Client: My target is a truncated long-chain-fatty-acid--CoA ligase from Carboxydothermus, possibly a single domain, and I have a 67-residue minibinder against it.

Target sequence: MTPREIEDVFYEYAEVLDVAVVGINEPLATENAVAFVVLKDKAYVEKLLEFCRTKLPPRYIPKKIIPVDFIPKTKTGKVLFGELKEKAI

Starting binder: SMEAFIAALSRETKTDLYDMANLATDDYLDELEKERAKGGSPKIIREIEEEIAFNERVADIADAALQ

The predicted pose of the binder on its target:
């Protein structure tokens, strides 16, 4: 299961406006994956986690789900991972 | 090949390359807009478009290797 396939599952939750899943090591595994999410309401983070548990095998549930105000991107919509790495601390 | 070269890089270096290639594309898109606005030559426009295509290819290869 790739970072993009995990992102697609996140988008099934109505509160998710934007998402970026980052794999820390290869191959992707839950102990290494971090999800950055833009939510309509950040109060839904715990409900989003419950949703992920119903949709994803346990090993693909991201280790961290970090709510953010926006995901930094280029003009062509490409995620800027350097800026996201600073948020994972 | 470029694919093989990029695949052999560390995950950190692949990610840095992806970011750098996409930022370069943004810069060349700005240059393209400026050149078109001043009625720039077809040759200069084509050269800028080639740089964009190259950087988009680099970003696509890095992204695929990160998946």
């Amino acid at each position: 299961m790739t970072p993009r396939e995990i992102e697609d599952v996140f988008y099934e939750y109505a509160e998710v406006l934007d998402v970026a899943v980052v794999g820390i090591n290869e191959p992707l595994a839950t102990e290494n994956a971090v999800a950055f999410v833009v939510l309509k309401d950040k109060a839904y983070v715990e409900k989003l986690l419950e949703f992920c548990r119903t949709k994803l095998p346990p090993r693909y549930i991201p280790k961290k789900i970090i709510p953010v105000d926006f995901i930094p991107k280029t003009k062509t919509g490409k995620v800027l991972f350097g800026e996201l790495k600073e948020k994972a601390i | 090949s470029m694919e093989a070269f990029i695949a052999a890089l560390s995950r950190e270096t692949k990610t840095d390359l992806y970011d750098m290639a996409n930022l370069a594309t943004d810069d060349y898109l700005d240059e393209l807009e400026k050149e078109r606005a001043k009625g720039g030559s077809p040759k200069i426009i084509r050269e800028i478009e080639e740089e964009i295509a190259f950087n988009e290819r680099v970003a696509d290869i890095a992204d695929a290797a990160l998946q």

What does the site look like?

Consultant: It combines a strand and loop from Val21 to Leu28, a lysine-rich stretch from Thr74 to Lys85 containing hydrophobic Leu80 and Phe81, and Arg4 near the N-terminus. The binder lays its second helix across the site, while its third reaches Arg4. All structures and binding effects here are computed predictions, not experimental measurements.

Client: What happens with R11G and K14N?

Consultant: Together they are predicted to impair binding severely. The binder's Arg11 rests against the target's Asn25 and Glu26, forming a salt bridge with the latter, whereas Lys14 has no stable contact. The mutant cannot be placed reliably. Losing the arginine is the likelier cause, though the swaps aren't separated.

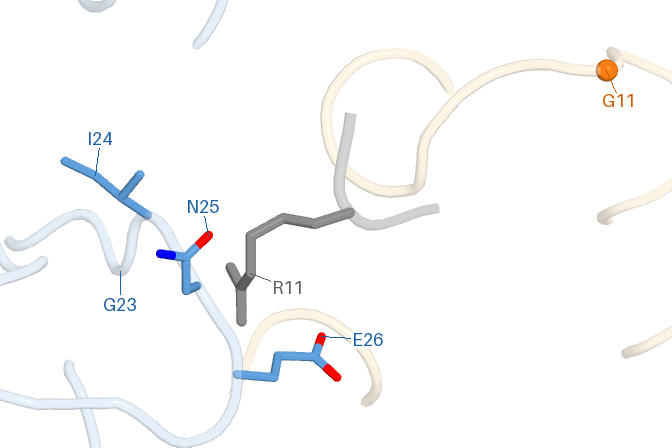
R11G overlaid on the earlier pose, with the old side chain gray, the new residue orange and target residues Gly23 to Glu26 blue. The close-ups each come from a single predicted structure, whose polar contacts are dashed; only those that persist from model to model count as bonds in the text.

Client: How about E12N with T25V?

Consultant: This pair is predicted to improve binding, so the mutant becomes the incumbent, the best design so far, on which further swaps are made. Glu12 only grazes the target's Lys85, and Asn12 grazes Ile24 too. Val25 brushes the target's Thr76, where threonine had no lasting contact. Such faint contacts don't explain the gain or apportion credit.

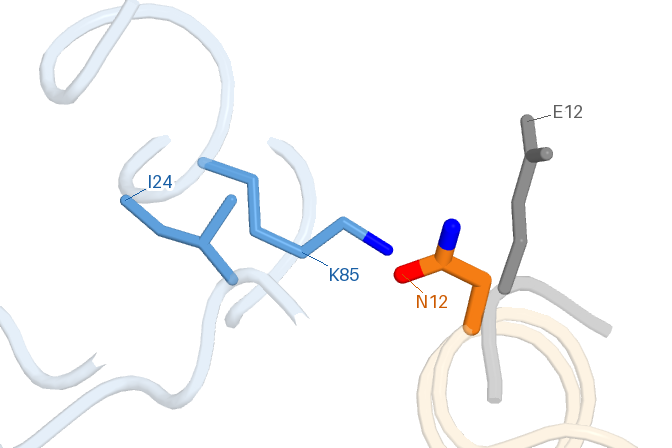
E12N beside target Ile24 and Lys85.

Client: And R11K with L23Y?

Consultant: They are predicted to impair binding greatly. In the incumbent, Arg11 lies against the target's Gly23, Glu26 and Leu28, and Leu23 meets the target's Leu80. The mutant has no trustworthy pose. Lysine lacks arginine's flat guanidinium group and tyrosine may crowd a leucine pairing, so either could be responsible.

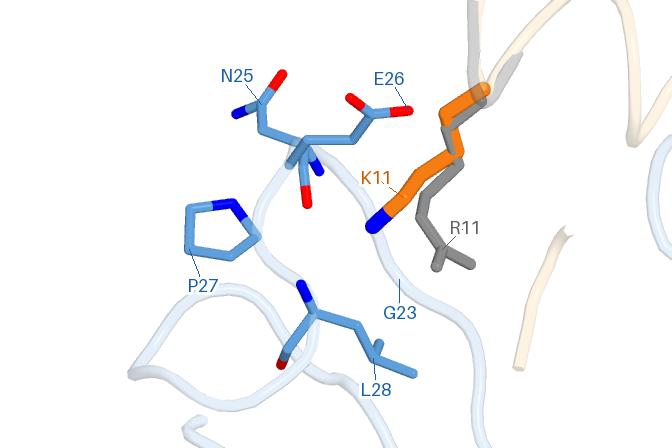
R11K overlaid on the earlier pose, near target Gly23, Glu26 and Leu28.

Client: What do N12K and L29E do?

Consultant: The prediction is that they sharply impair binding. Asn12 lightly touches the target's Ile24 and Lys85, and Leu29 its Thr76; after the swaps, no dependable pose emerges. Lys12 might repel Lys85, or Glu29 might put a charge where a nonpolar group fits better.

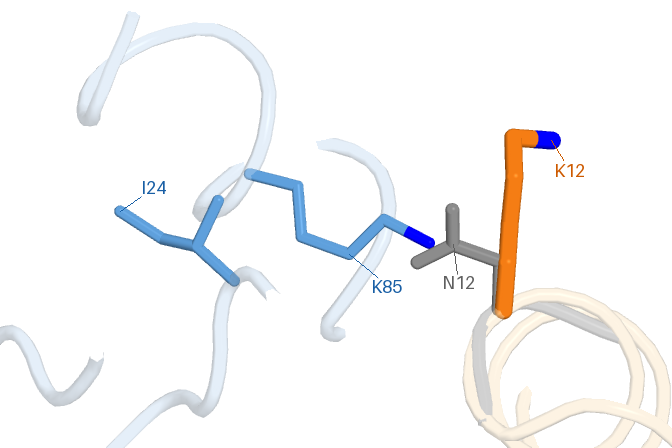
N12K overlaid on the earlier pose, near target Ile24 and Lys85.

Client: What about A62I?

Consultant: It is predicted to improve binding and joins the incumbent. Neither alanine nor isoleucine at this third-helix position makes steady target contact, yet the binder's Asn12 and Thr15 gain hydrogen bonds to the target's Lys85. Perhaps the larger hydrophobic side chain adjusts how the binder's helices sit together.

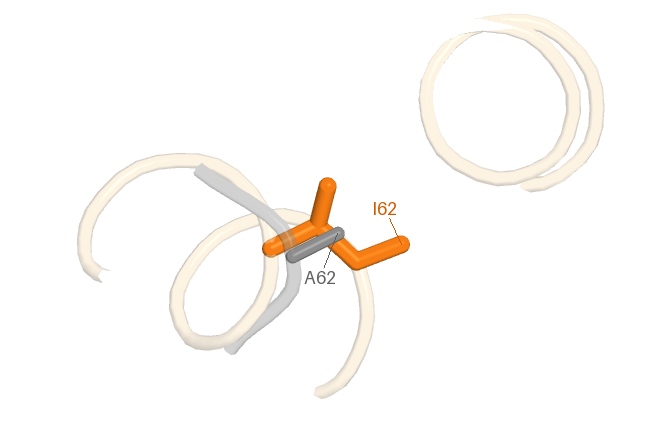
A62I, with no target residue close enough to show.

Client: How does D19L fare?

Consultant: D19L is predicted to impair binding drastically. The binder's Asp19 nestles against the target's Leu80 and Phe81 and hydrogen-bonds to the backbone of Phe81 and Gly82. Leucine's side chain cannot accept those bonds, which may be why the mutant finds no convincing pose despite the hydrophobic neighbours.

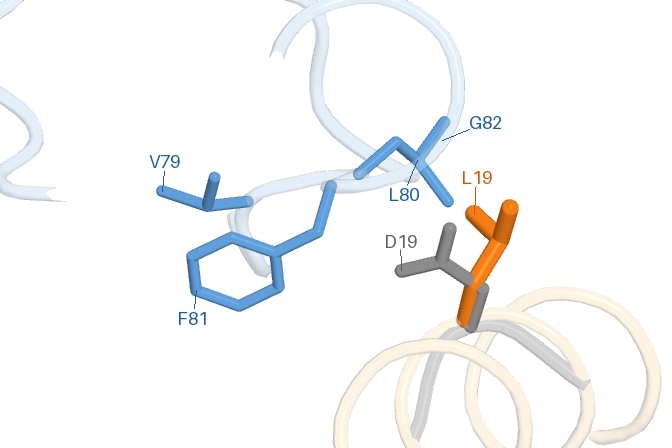
D19L overlaid on the earlier pose, near target Leu80, Phe81 and Gly82.

Client: And D19W with D26V?

Consultant: These are predicted to impair binding heavily. Besides Asp19, the binder gives up Asp26, which contacts the target's Thr74 and Lys75 and hydrogen-bonds to the Lys75 backbone. The mutant's position is uncertain. Neither new side chain can accept such bonds, but Asp26's share of the loss is unknown.

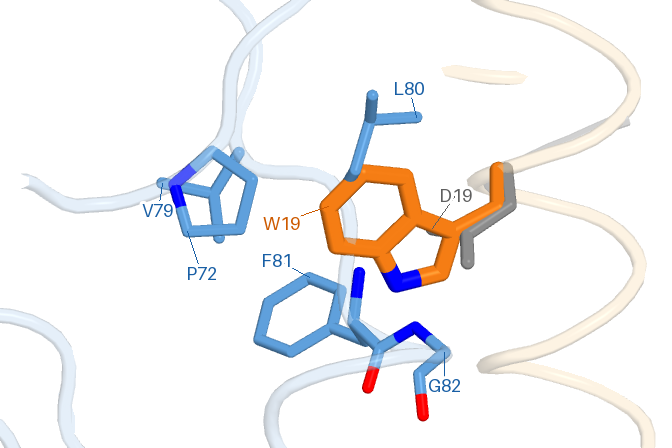
D19W overlaid on the earlier pose, near target Val79 to Gly82.

Client: What comes of D30A and D63E?

Consultant: The combination is predicted to impair binding. Ala30 forfeits the salt bridge from Asp30 to the target's Lys75. Glu63 keeps aspartate's bridge to the target's Arg4 and adds one to Lys78. Elsewhere, the binder's Thr15 and Gln67 lose their packing against the target's Lys85 and Thr2, respectively. The added bridge apparently doesn't compensate.

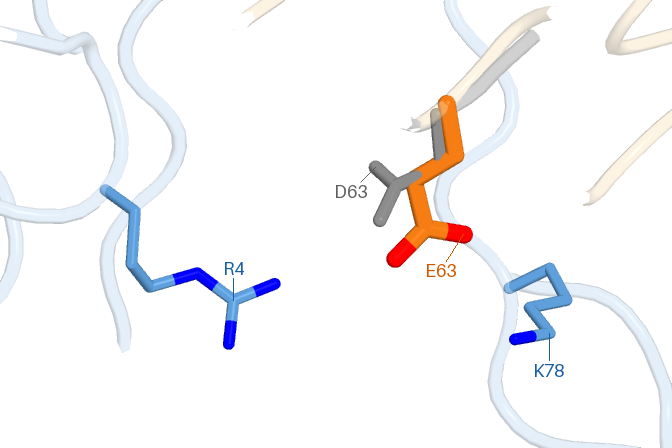
D63E with target Arg4 and Lys78.

Client: What does R11K do alone?

Consultant: By itself it is predicted to impair binding substantially. Arg11 spans the target's Gly23 and Leu28; lysine touches Gly23 and Glu26 instead, and the backbone of the binder's Asn12 loses its hydrogen bond to the target's Lys85. Since the charge is unchanged, arginine's reach and shape seem to matter.

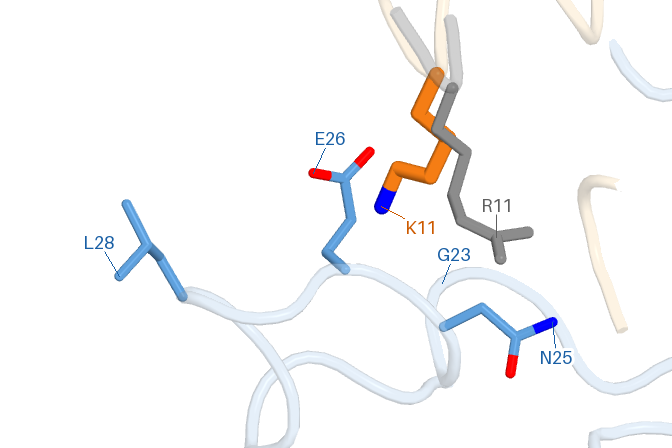
R11K among target Gly23, Asn25, Glu26 and Leu28.

Client: How about L29M with Q67L?

Consultant: That mutant is predicted to impair binding markedly. Met29 sits more firmly on the target's Thr76, but Leu67 moves to its Phe81, abandoning glutamine's contact with Thr2 and hydrogen bond to the Arg4 backbone. The binder's Arg11 gains a bond to the target's Gly23 backbone, while Asp19 loses its packing on Phe81 and Asn12 its backbone bond to Lys85. The new hydrophobic contacts may come at the cost of the helix's seating.

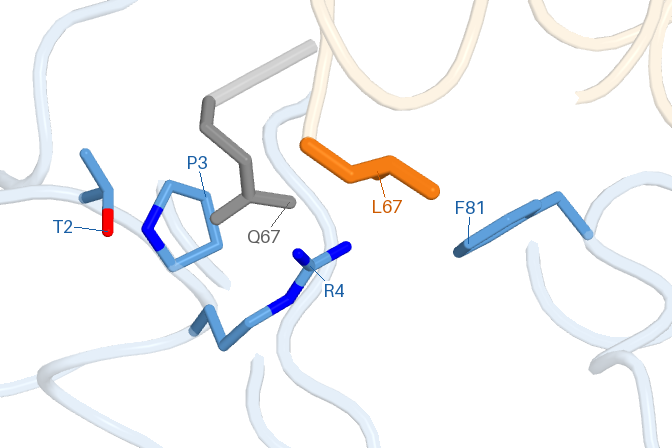
Q67L with target Thr2, Arg4 and Phe81.

Client: And Q67D?

Consultant: It is predicted to impair binding strongly. Aspartate merely skims the target's Thr2 and Arg4, without glutamine's hydrogen bond, and the binder's Thr15 stops packing against the target's Lys85. As with leucine, the missing piece may be a long side chain with a polar tip.

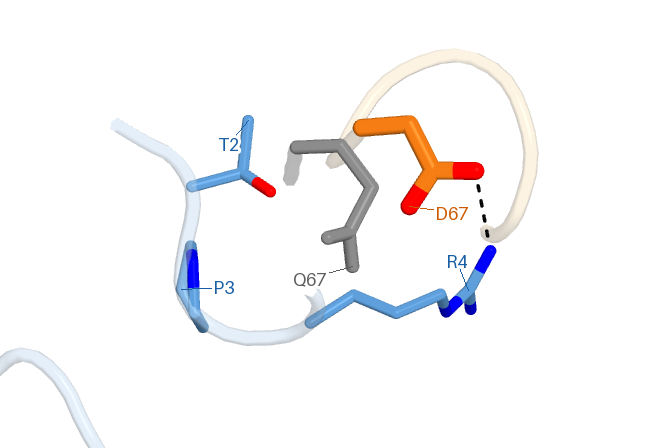
Q67D near target Thr2, Pro3 and Arg4.

Client: What about D63E alone?

Consultant: This swap is predicted to impair binding. The binder's salt bridge shifts from the target's Arg4 to Lys78. Both Glu63 mutants reach Lys78 and both fall behind, suggesting that the shorter acid is better positioned.

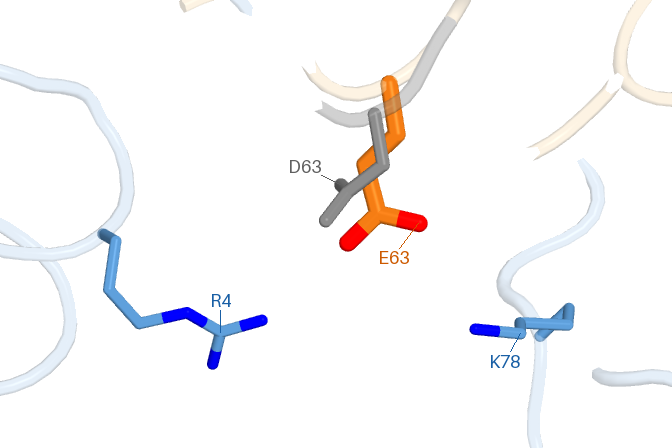
D63E between target Arg4 and Lys78.

Client: How does D19E fare?

Consultant: Glutamate there is predicted to impair binding severely. It keeps the charge, yet no reliable pose remains. Aspartate's bonds to the backbone of the target's Phe81 and Gly82 probably demand an exact distance, which an extra methylene would overshoot.

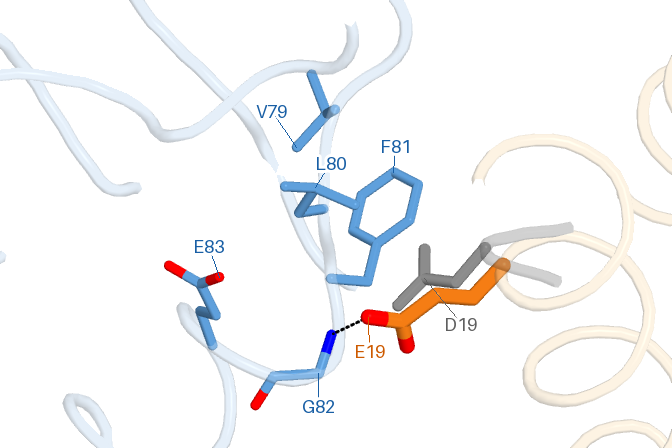
D19E overlaid on the earlier pose, near target Leu80, Phe81 and Gly82.

Client: And V25A?

Consultant: V25A is predicted to impair binding greatly. Valine's light touch on the target's Thr76 disappears, which hardly explains so large an effect. Valine may also support the binder's own fold.

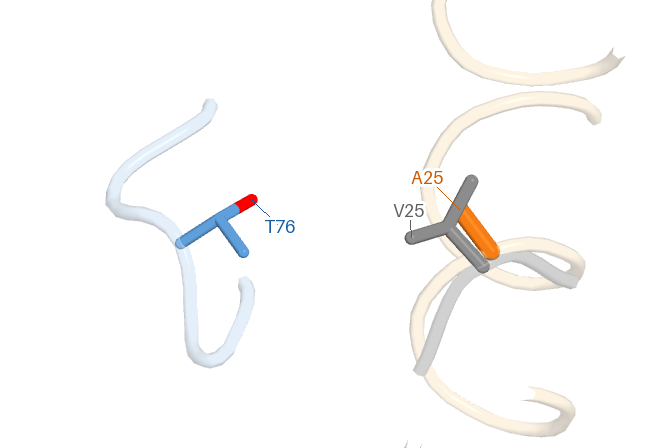
V25A near target Thr76.

Client: What happens with T15Y?

Consultant: Tyrosine is predicted to improve binding, giving a new incumbent. Thr15 contacts the target's Phe81 and Lys85, hydrogen-bonding to the latter. Tyr15 keeps both contacts, reaches Val22 and trades that bond for one to the Gly23 backbone. The binder's Asn12 now packs against Lys85 but loses its backbone bond there. The ring plausibly fills the space between the target's strand and helix, with its hydroxyl as an anchor.

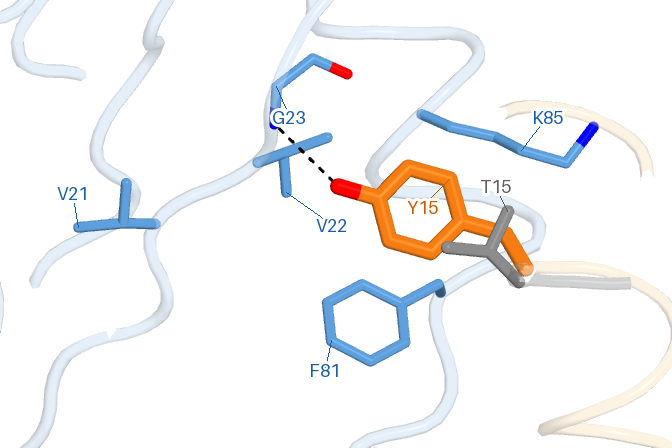
T15Y among target Val22, Gly23, Phe81 and Lys85.

Client: How about S10M?

Consultant: The swap is predicted to impair binding. Ser10, in a binder loop, just brushes the target's Glu26, and methionine finds no steady partner. The contacts say little about why.

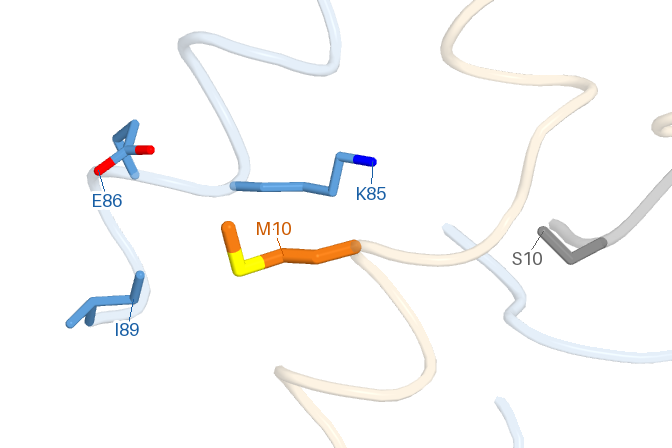
S10M, with the old binder overlaid on the new pose, near target Lys85, Glu86 and Ile89.

Client: And K14F?

Consultant: Phenylalanine is predicted to impair binding. Like Lys14, it makes no consistent target contact, although the binder's Ala8 newly meets the target's Asn25. The contacts leave the loss unexplained.

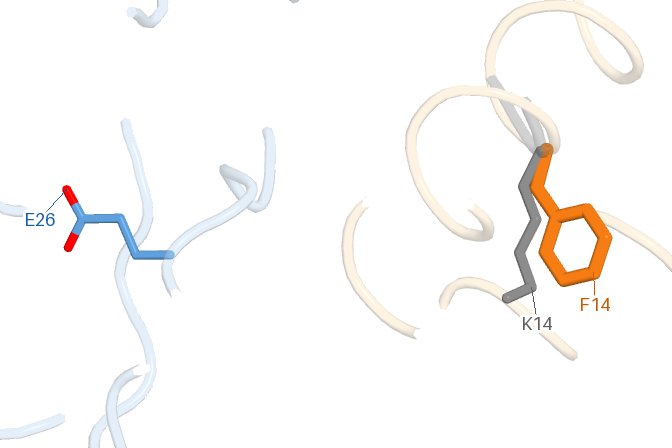
K14F near target Glu26.

Client: What does Y15S do?

Consultant: It is predicted to impair binding sharply. Serine loses the target's Val22 and Gly23 and scarcely reaches Phe81 and Lys85. The binder's Arg11 shifts from Gly23 to Glu26, and Asn12 no longer packs against Lys85. Serine, threonine and tyrosine all carry a hydroxyl, so bulk and reach probably make the difference.

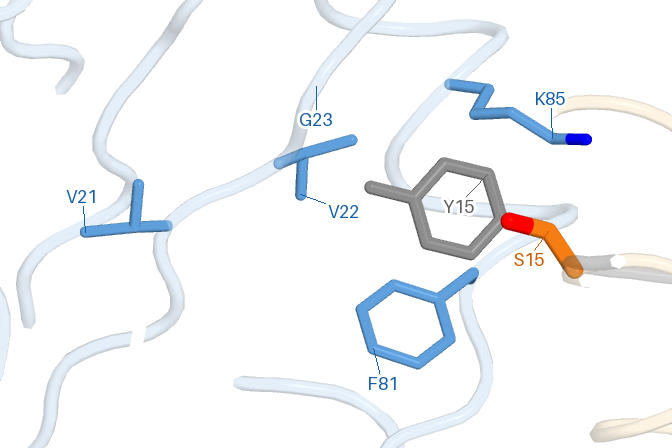
Y15S with target Val22, Gly23, Phe81 and Lys85.

Client: Which design is best overall?

Consultant: The one carrying E12N, T15Y, T25V and A62I. It is predicted to improve binding greatly over the start, and its modelled interface is confident.

Its sequence: SMEAFIAALSRNTKYDLYDMANLAVDDYLDELEKERAKGGSPKIIREIEEEIAFNERVADIIDAALQ

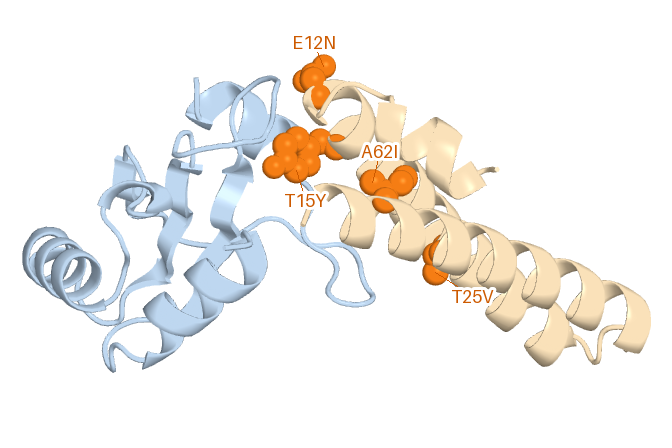
The final complex, with the target pale blue, the binder pale orange and side chains that differ from the start as orange spheres.

Client: So what does this target want from a binder?

Consultant: The predictions favor precisely sized side chains along the second helix: arginine at 11 against the target's Gly23 and Leu28, tyrosine at 15 between its Val22 and Phe81, and aspartate at 19 for its Phe81 and Gly82 backbone. At the binder's far end, they favor Asp63 and Gln67 facing the target's Arg4. Away from the main contacts, they prefer valine at 25 and isoleucine at 62 to alanine.

Other binder contacts are present but untested individually: Asn12 and Asp16 with the target's Lys85, Tyr18 with Phe81, Asn22 with Lys78, Leu23 with Leu80, and Asp26 and Asp30 with Lys75.

The predictions argue against shrinking position 15, adding hydrophobic bulk at 10 or 14, and replacing backbone-bonding polar groups with hydrophobic ones. Keeping the charge is not enough either: lysine for Arg11 and glutamate for Asp19 or Asp63 are all predicted to impair binding.